The target is the ribonuclease P protein component.

Target sequence: MLPTENRLRRRQDFAAAVKRGRRAGRPLLVVHLQREAVPEAGSDRNSDSRPHVAEGLPPARAGFVVSKAVGPAVVRNAVKRRLRHLVGERLSRLPAGSLIVVRALPAAATAPYPDLAHDLDAALRRVLRSEPAGGAPTGTGR

Starting minibinder sequence: SEEEMIRLIIRLVELYDEEGAREIRREARREGLSAEEVYRRGIRSIGNDMPMLRDVIRELFREYRANQ

Co-folded model of the target and the binder:
Amino acid sequence: MLPTENRLRRRQDFAAAVKRGRRAGRPLLVVHLQREAVPEAGSDRNSDSRPHVAEGLPPARAGFVVSKAVGPAVVRNAVKRRLRHLVGERLSRLPAGSLIVVRALPAAATAPYPDLAHDLDAALRRVLRSEPAGGAPTGTGR
Amino acid sequence: SEEEMIRLIIRLVELYDEEGAREIRREARREGLSAEEVYRRGIRSIGNDMPMLRDVIRELFREYRANQ
């Protein structure tokens, strides 16, 4: 379950993630990630045990859309619930102030949970692979 | 602007109903649909199946109308 503070509630933010966010498509899902300007000063460990919320920035917030082509409402709601749990487990990877929208594609309807997790992680690596600040180089292949 | 609102509504609809979004885009270009007409067709395409997305579109259009 996704905590309330991590739910994308402002409609403008949802639109911003789709319009301005970085996009990564996978066979089972698409991720849109909008990073606001991230204040880089003092994100050091000296701030002591602050969770994934930088000072002055809200926590990351997530929204979900399940494609109509996935199937009937019961199927779509089940897929949405699985994606909520998967993103909830990965909140620590999302920058403070970021907005993420995850869109499920038709193949997600019958995909095993581990395959959804794999595609989410692959999509997150792509949208979080920041050219600007301090991203660790990763040599993951195709 | 009205053109930006039209494009945004269509992109949001596309997240849920890719075919419906293509249809609305085609109609908007051919018939010169207003943002209100695009809004109404987008809401119909979403229906009650994705309430969160429907609410997003409703709020965006409400703000657009308030600024007219």
């Amino acid at each position: 379950m996704l905590p309330t503070e991590n739910r994308l509630r402002r409609r403008q933010d949802f639109a911003a993630a789709v319009k301005r966010g970085r996009r990564a498509g996978r066979p089972l899902l698409v991720v849109h990630l909008q990073r606001e300007a991230v204040p880089e000063a003092g994100s050091d460990r000296n701030s002591d045990s602050r969770p994934h919320v930088a000072e002055g920035l809200p926590p990351a917030r997530a929204g979900f859309v399940v494609s109509k082509a996935v199937g009937p409402a019961v199927v779509r709601n089940a897929v949405k619930r699985r994606l909520r749990h998967l993103v909830g487990e990965r909140l620590s990877r999302l920058p403070a102030g970021s907005l993420i929208v995850v869109r499920a594609l038709p193949a997600a309807a019958t995909a095993p949970y581990p395959d959804l997790a794999h595609d989410l992680d692959a999509a997150l690596r792509r949208v979080l692979r920041s050219e600007p600040a301090g991203g660790a180089p990763t040599g993951t292949g195709r | 602007s009205e053109e930006e609102m039209i494009r945004l509504i269509i992109r949001l609809v596309e997240l849920y109903d890719e075919e419906g979004a293509r249809e609305i885009r085609r109609e908007a270009r051919r018939e010169g649909l207003s943002a209100e007409e695009v809004y109404r067709r987008g809401i119909r395409s979403i229906g009650n199946d994705m309430p969160m997305l429907r609410d997003v579109i409703r709020e965006l259009f409400r703000e657009y109308r308030a600024n007219q």

Every structure here, like every gain, loss or tie, is computed rather than measured.

Q: Binder R11, in helix 1, rests against target V18. What does R11L do?

A: It is predicted to be harmless, and the parent stays. Leucine touches the same valine, apparently adding little to what arginine's hydrocarbon stem provides.

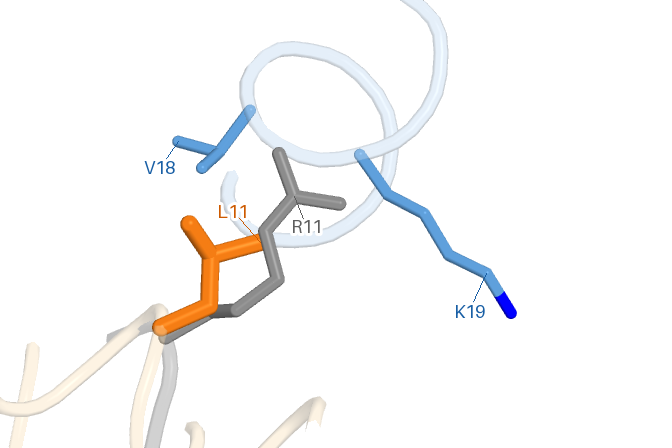
R11L near target V18 and K19, with the old side chain gray, the new one orange and target residues blue. Here and below, any dashes link polar atoms that lie close in one sampled model; the text goes by what most predictions agree on, which may be fewer bonds.

Q: Binder M50 lies in a loop against target V65. How does M50E fare?

A: The variant is a better predicted binder and becomes the parent. Glutamate keeps the V65 contact, hydrogen-bonds to the target's V66 backbone and forms a salt bridge with its K80. The gain probably comes from polar partners that methionine cannot satisfy.

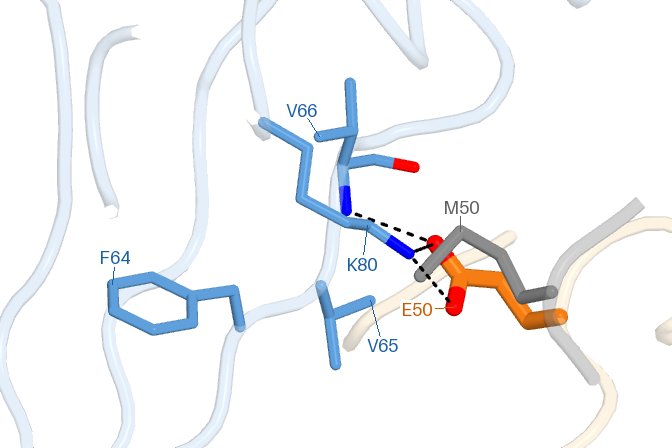
M50E beside target V65, V66 and K80.

Q: Binder R11 now only grazes target V18 and K19. What happens with R11F?

A: This substitution is predicted to improve binding and is carried forward. Phenylalanine settles against V18, perhaps covering it better than arginine or leucine can. Other contacts shift too: binder M52 gains target R11, while binder L12 and L15 lose some hydrophobic contacts.

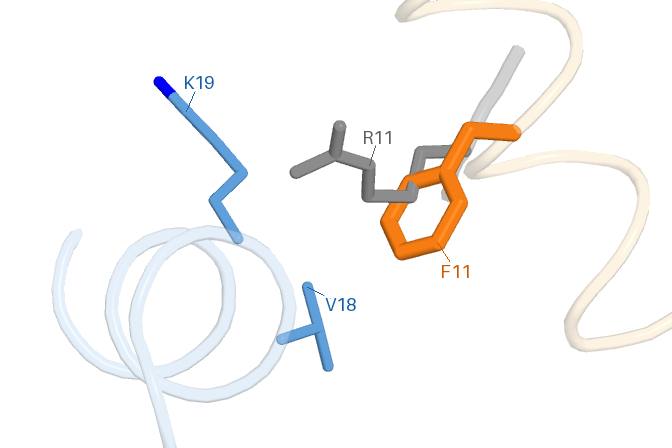
R11F beside target V18 and K19.

Q: Binder V56, in helix 4, touches target R11 and F14. What follows from V56Y?

A: The design is far less likely to bind, by the model. Tyrosine keeps F14 and hydrogen-bonds to the target's Q12 backbone, but binder positions 52, 55 and 56 all lose target R11. The ring may be too large to let the helix sit closely.

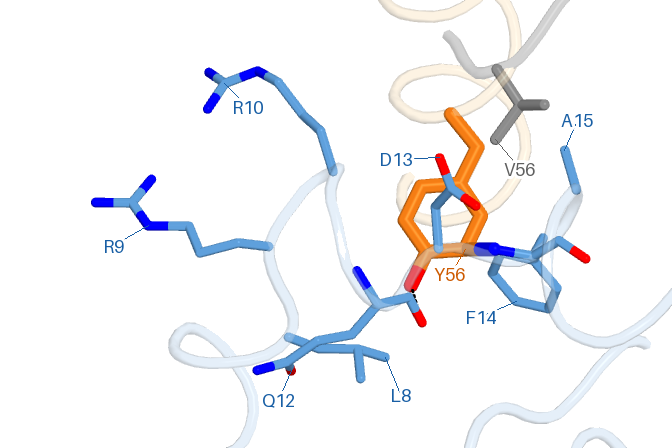
V56Y near target R9, Q12 and F14.

Q: Binder Y16, in helix 1, meets target S67 and K68, sharing a backbone hydrogen bond with the latter, while binder L53, in helix 4, meets target F14. What about Y16W with L53E?

A: Together they are predicted to be very harmful. Tryptophan retains the old contacts and adds target V66 and R76, and glutamate still touches F14. Burying a charge against that ring is a plausible cost, though this step cannot separate the two substitutions.

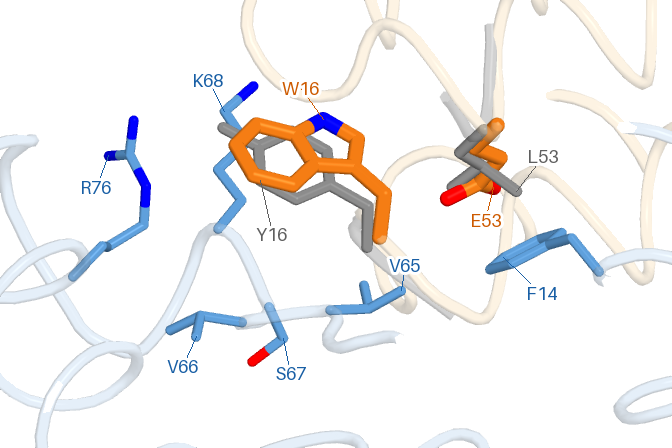
Y16W and L53E with target F14, S67, K68 and R76.

Q: Binder F11 covers target V18, and binder M52, in helix 4, lies against target R9, R11 and F14. How do F11T and M52W perform together?

A: The variant is predicted to bind about as well as the parent, and neither is kept. Threonine scarcely reaches V18, whereas tryptophan adds target L8. The binder's loop loses the D49 salt bridge to target R76 and the E50 hydrogen bond to target V66, so gains and losses may cancel.

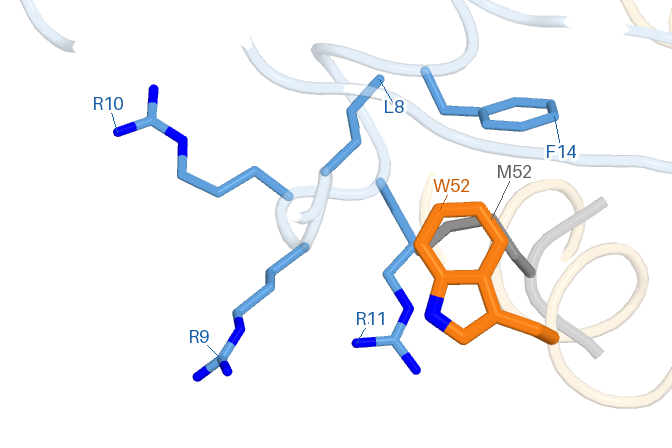
M52W among target L8, R9, R11 and F14.

Q: Binder E50 engages the target's V65, V66 backbone and K80. What does E50R bring?

A: It yields a much poorer predicted binder. No reliable bound arrangement emerges, so new contacts cannot be assigned. Arginine presumably repels K80 and cannot accept the backbone hydrogen bond.

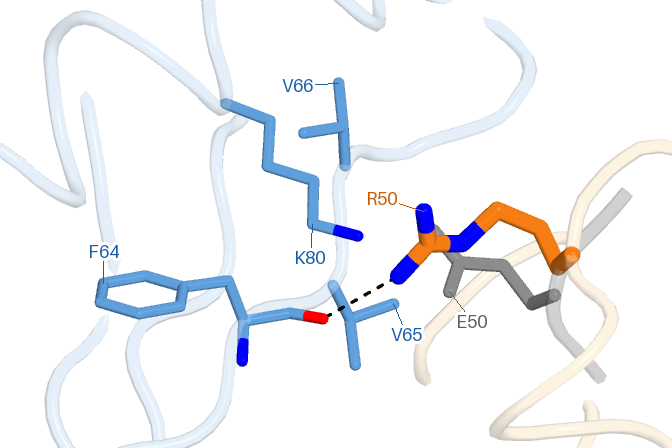
E50R with target V65, V66 and K80.

Q: Binder E59, in helix 4, forms a salt bridge with target R11. What is the effect of E59P?

A: It is predicted to impair binding severely, leaving the binder's placement uncertain. Proline removes the charge and lacks the backbone hydrogen a helix needs, so it may also distort this part of the binder.

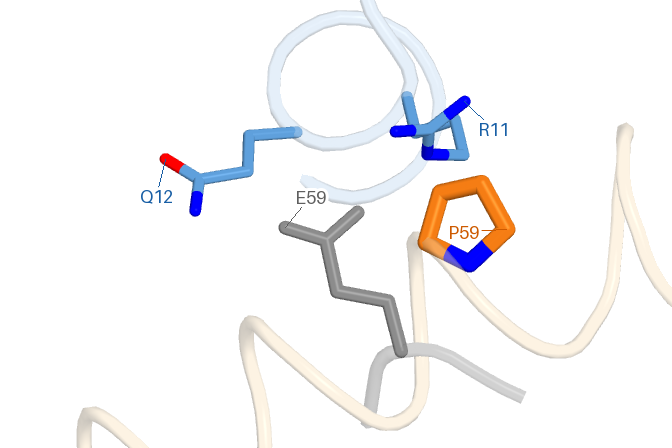
E59P laid onto the parent's pose, near target R11 and Q12.

Q: Binder L15, in helix 1, touches target V18 and R103, and its backbone hydrogen-bonds to R103. In the binder's loop, D49 pairs with target R76. Where do L15Y and D49K lead?

A: By the model, binding becomes far less likely. Tyrosine adds target F14, V65 and a hydrogen bond to H32, but lysine gives up the salt bridge and hardly touches R76. Charge repulsion, crowding by the ring, or both could outweigh the additions.

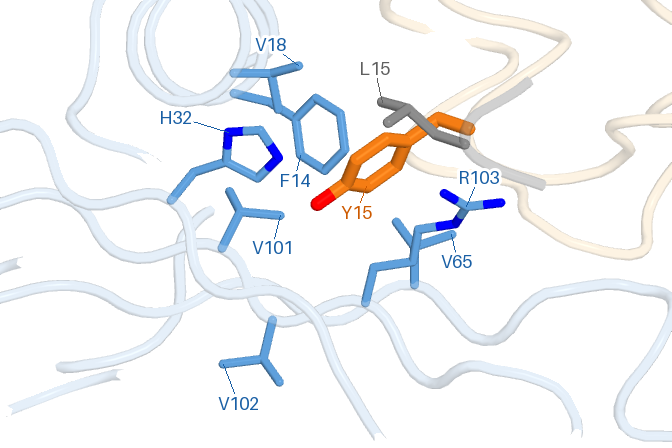
L15Y among target F14, V18, H32, V65 and R103.

Q: Starting again from binder L15 against target V18 and R103, what does L15W do alone?

A: This variant is predicted to bind much worse. Tryptophan reaches target H32, V65 and V101, yet the backbone hydrogen bond to R103 disappears. A bulky ring seems to displace the backbone even as it touches more of the target.

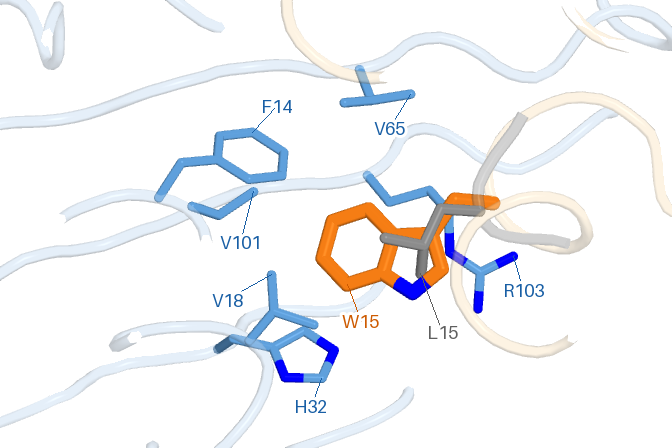
L15W among target V18, H32, V65, V101 and R103.

Q: Binder M52 nestles against target R9, R11 and F14. How does M52E compare?

A: It is predicted to be harmful. Glutamate leaves those partners and merely brushes target G63 and F64, and binder E59 loses its salt bridge. Despite the arginines, this spot probably offers mostly nonpolar surface, made of their stems and the F14 ring.

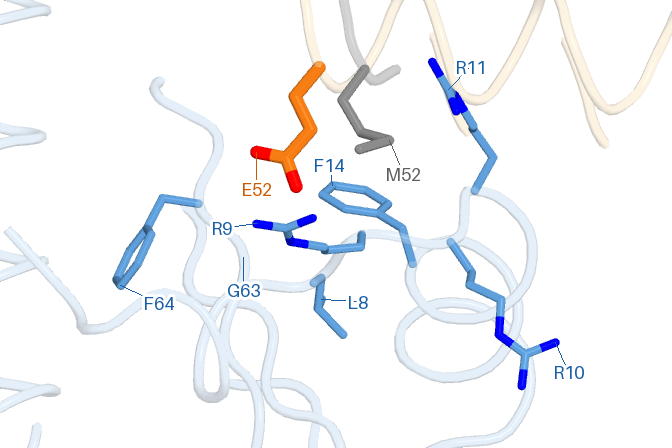
M52E near target R9, R11, F14, G63 and F64.

Q: Binder L8, in helix 1, contacts target K19, and binder E59 pairs with target R11. What comes of L8F plus E59R?

A: The pair is predicted to leave binding about unchanged, so the parent stands. Phenylalanine keeps K19, and arginine lies against target R11 and Q12, bringing like charges together. Either the salt bridge is dispensable or phenylalanine compensates. This suggests that proline's cost at 59 involves more than charge.

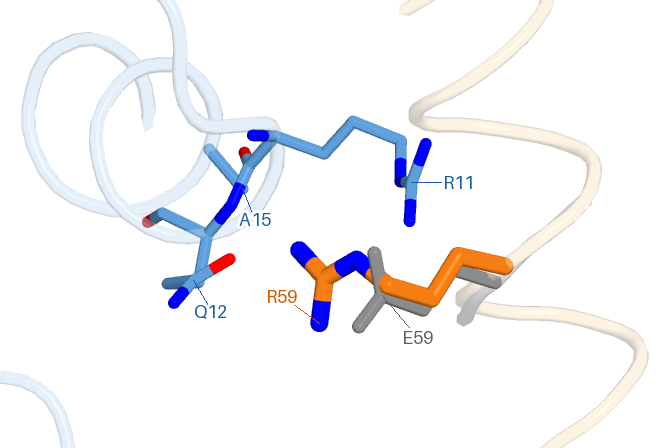
E59R beside target R11, Q12 and A15.

Q: Binder L15 meets target V18 and R103, and binder E18, in helix 2, makes a salt bridge with that arginine. What if the step combines L15V and E18M?

A: The result is a poorer predicted binder. Valine touches target V65 and R103 but loses V18 and the backbone hydrogen bond, while methionine finds no lasting partner. A looser hold on R103 is a likely cause, and either substitution could contribute.

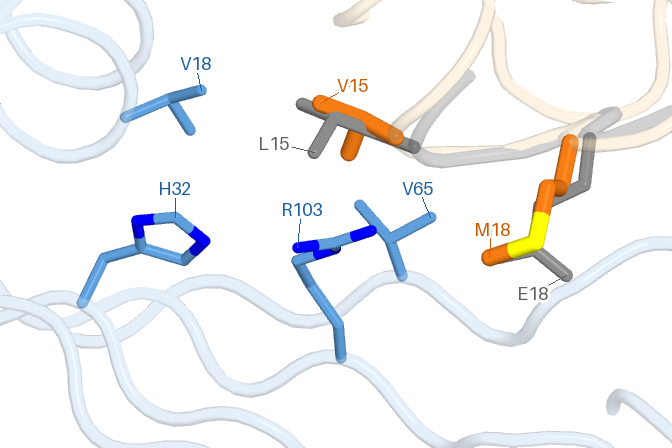
L15V and E18M with target V18, V65 and R103.

Q: Binder E23 and E31, both in helix 2, have no persistent contact with the target. What do E23R and E31R do?

A: They are predicted to be helpful, and both enter the parent. Neither arginine steadily touches the target, so contacts do not explain the gain. Altered charge interactions within the binder are one possibility.

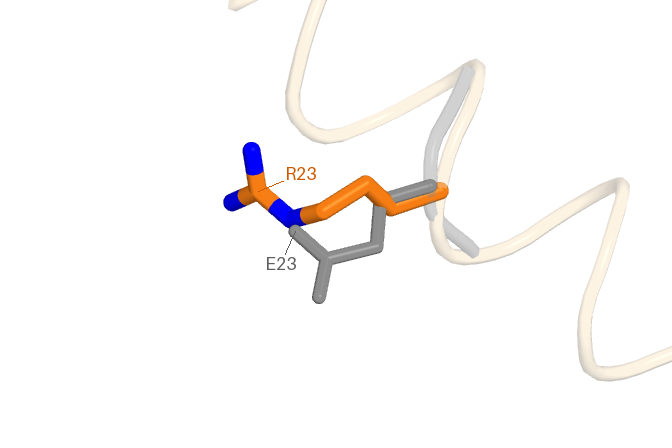
E23R, with no target residue close enough to draw.

Q: Binder E50 touches target V65 and links the target's V66 backbone with K80. How does E50D turn out?

A: The design is predicted to bind far worse. Aspartate only skims these residues, losing both the hydrogen bond and the salt bridge, although new contacts appear elsewhere. It has the same charge but is one carbon shorter, which implies that reach matters here too.

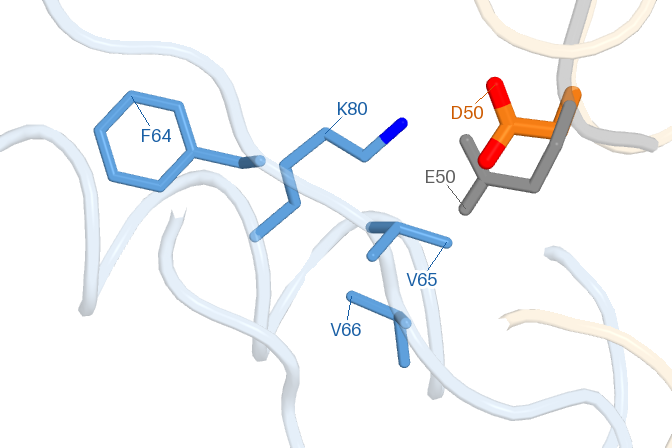
E50D beside target F64, V65, V66 and K80.

Q: With binder M52 resting on target R9, R11 and F14, what results from M52Y?

A: The substitution is predicted to impair binding greatly. Tyrosine hydrogen-bonds to the target's backbone at L8 and R9 and keeps F14, but both it and binder D55 lose target R11. Since tryptophan is tolerated here alongside F11T, the polar tip or its geometry is a likelier problem than size alone.

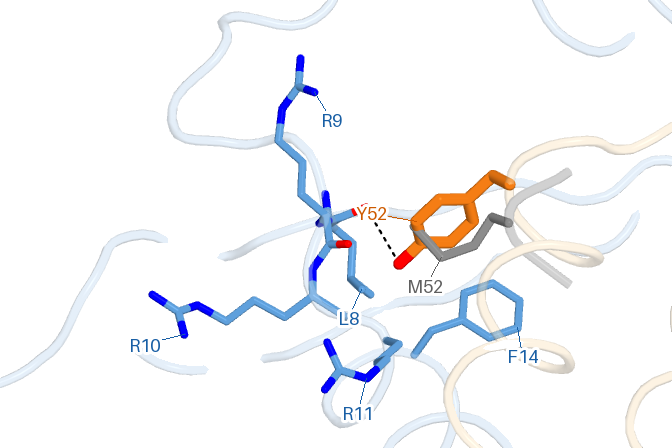
M52Y among target L8, R9, R11 and F14.

Q: Binder E14, in helix 1, lies just within reach of target R103. What does E14Y change?

A: The variant is less likely to bind, by the model, and is set aside. Tyrosine makes fuller contact with R103, but that may not repay the loss of a negative charge near the arginine.

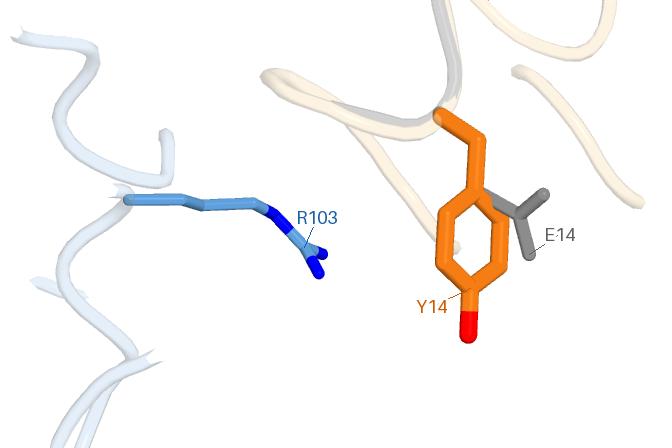
E14Y beside target R103.

The best design carries R11F, E23R, E31R and M50E, and is a far better predicted binder than the starting one.

Final sequence: SEEEMIRLIIFLVELYDEEGARRIRREARRRGLSAEEVYRRGIRSIGNDEPMLRDVIRELFREYRANQ

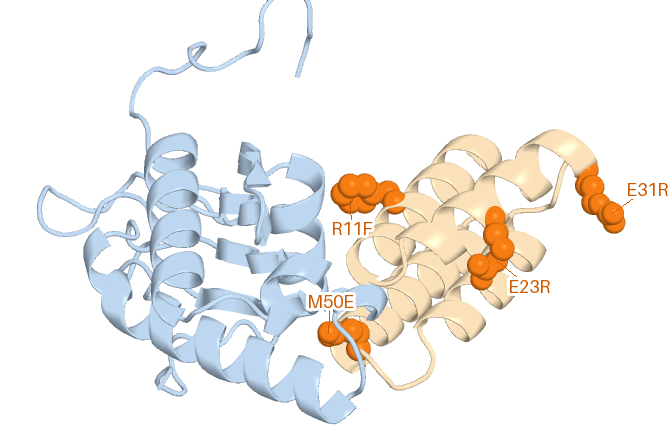
The final complex, with the target pale blue, the binder pale orange and side chains that differ from the start as orange spheres.

For this target, the predictions favor a binder that combines well-placed acids with closely fitting nonpolar side chains. The clearest preference is glutamate at binder position 50, long enough to reach the target's V66 backbone and K80. Binder D17, D49 and E59 pair with target K68, R76 and R11, respectively, though D17 is untested and E59 can be replaced alongside L8F.

On the nonpolar side, the predictions favor binder F11 and L15 against target V18, and binder M52, L53 and V56 around target F14, while binder Y16 holds the backbone of target K68. Away from the interface, arginines at binder 23 and 31 are favored as a pair.

The modelled choices to avoid in the binder are large rings at 15 or 56, tyrosine at 14, glutamate or tyrosine at 52, a shorter or positive side chain at 50, and proline at 59. Glutamate at 53 and lysine at 49 are also suspect, though each appears only with another substitution. Added contacts alone are a poor guide, particularly when they displace existing ones.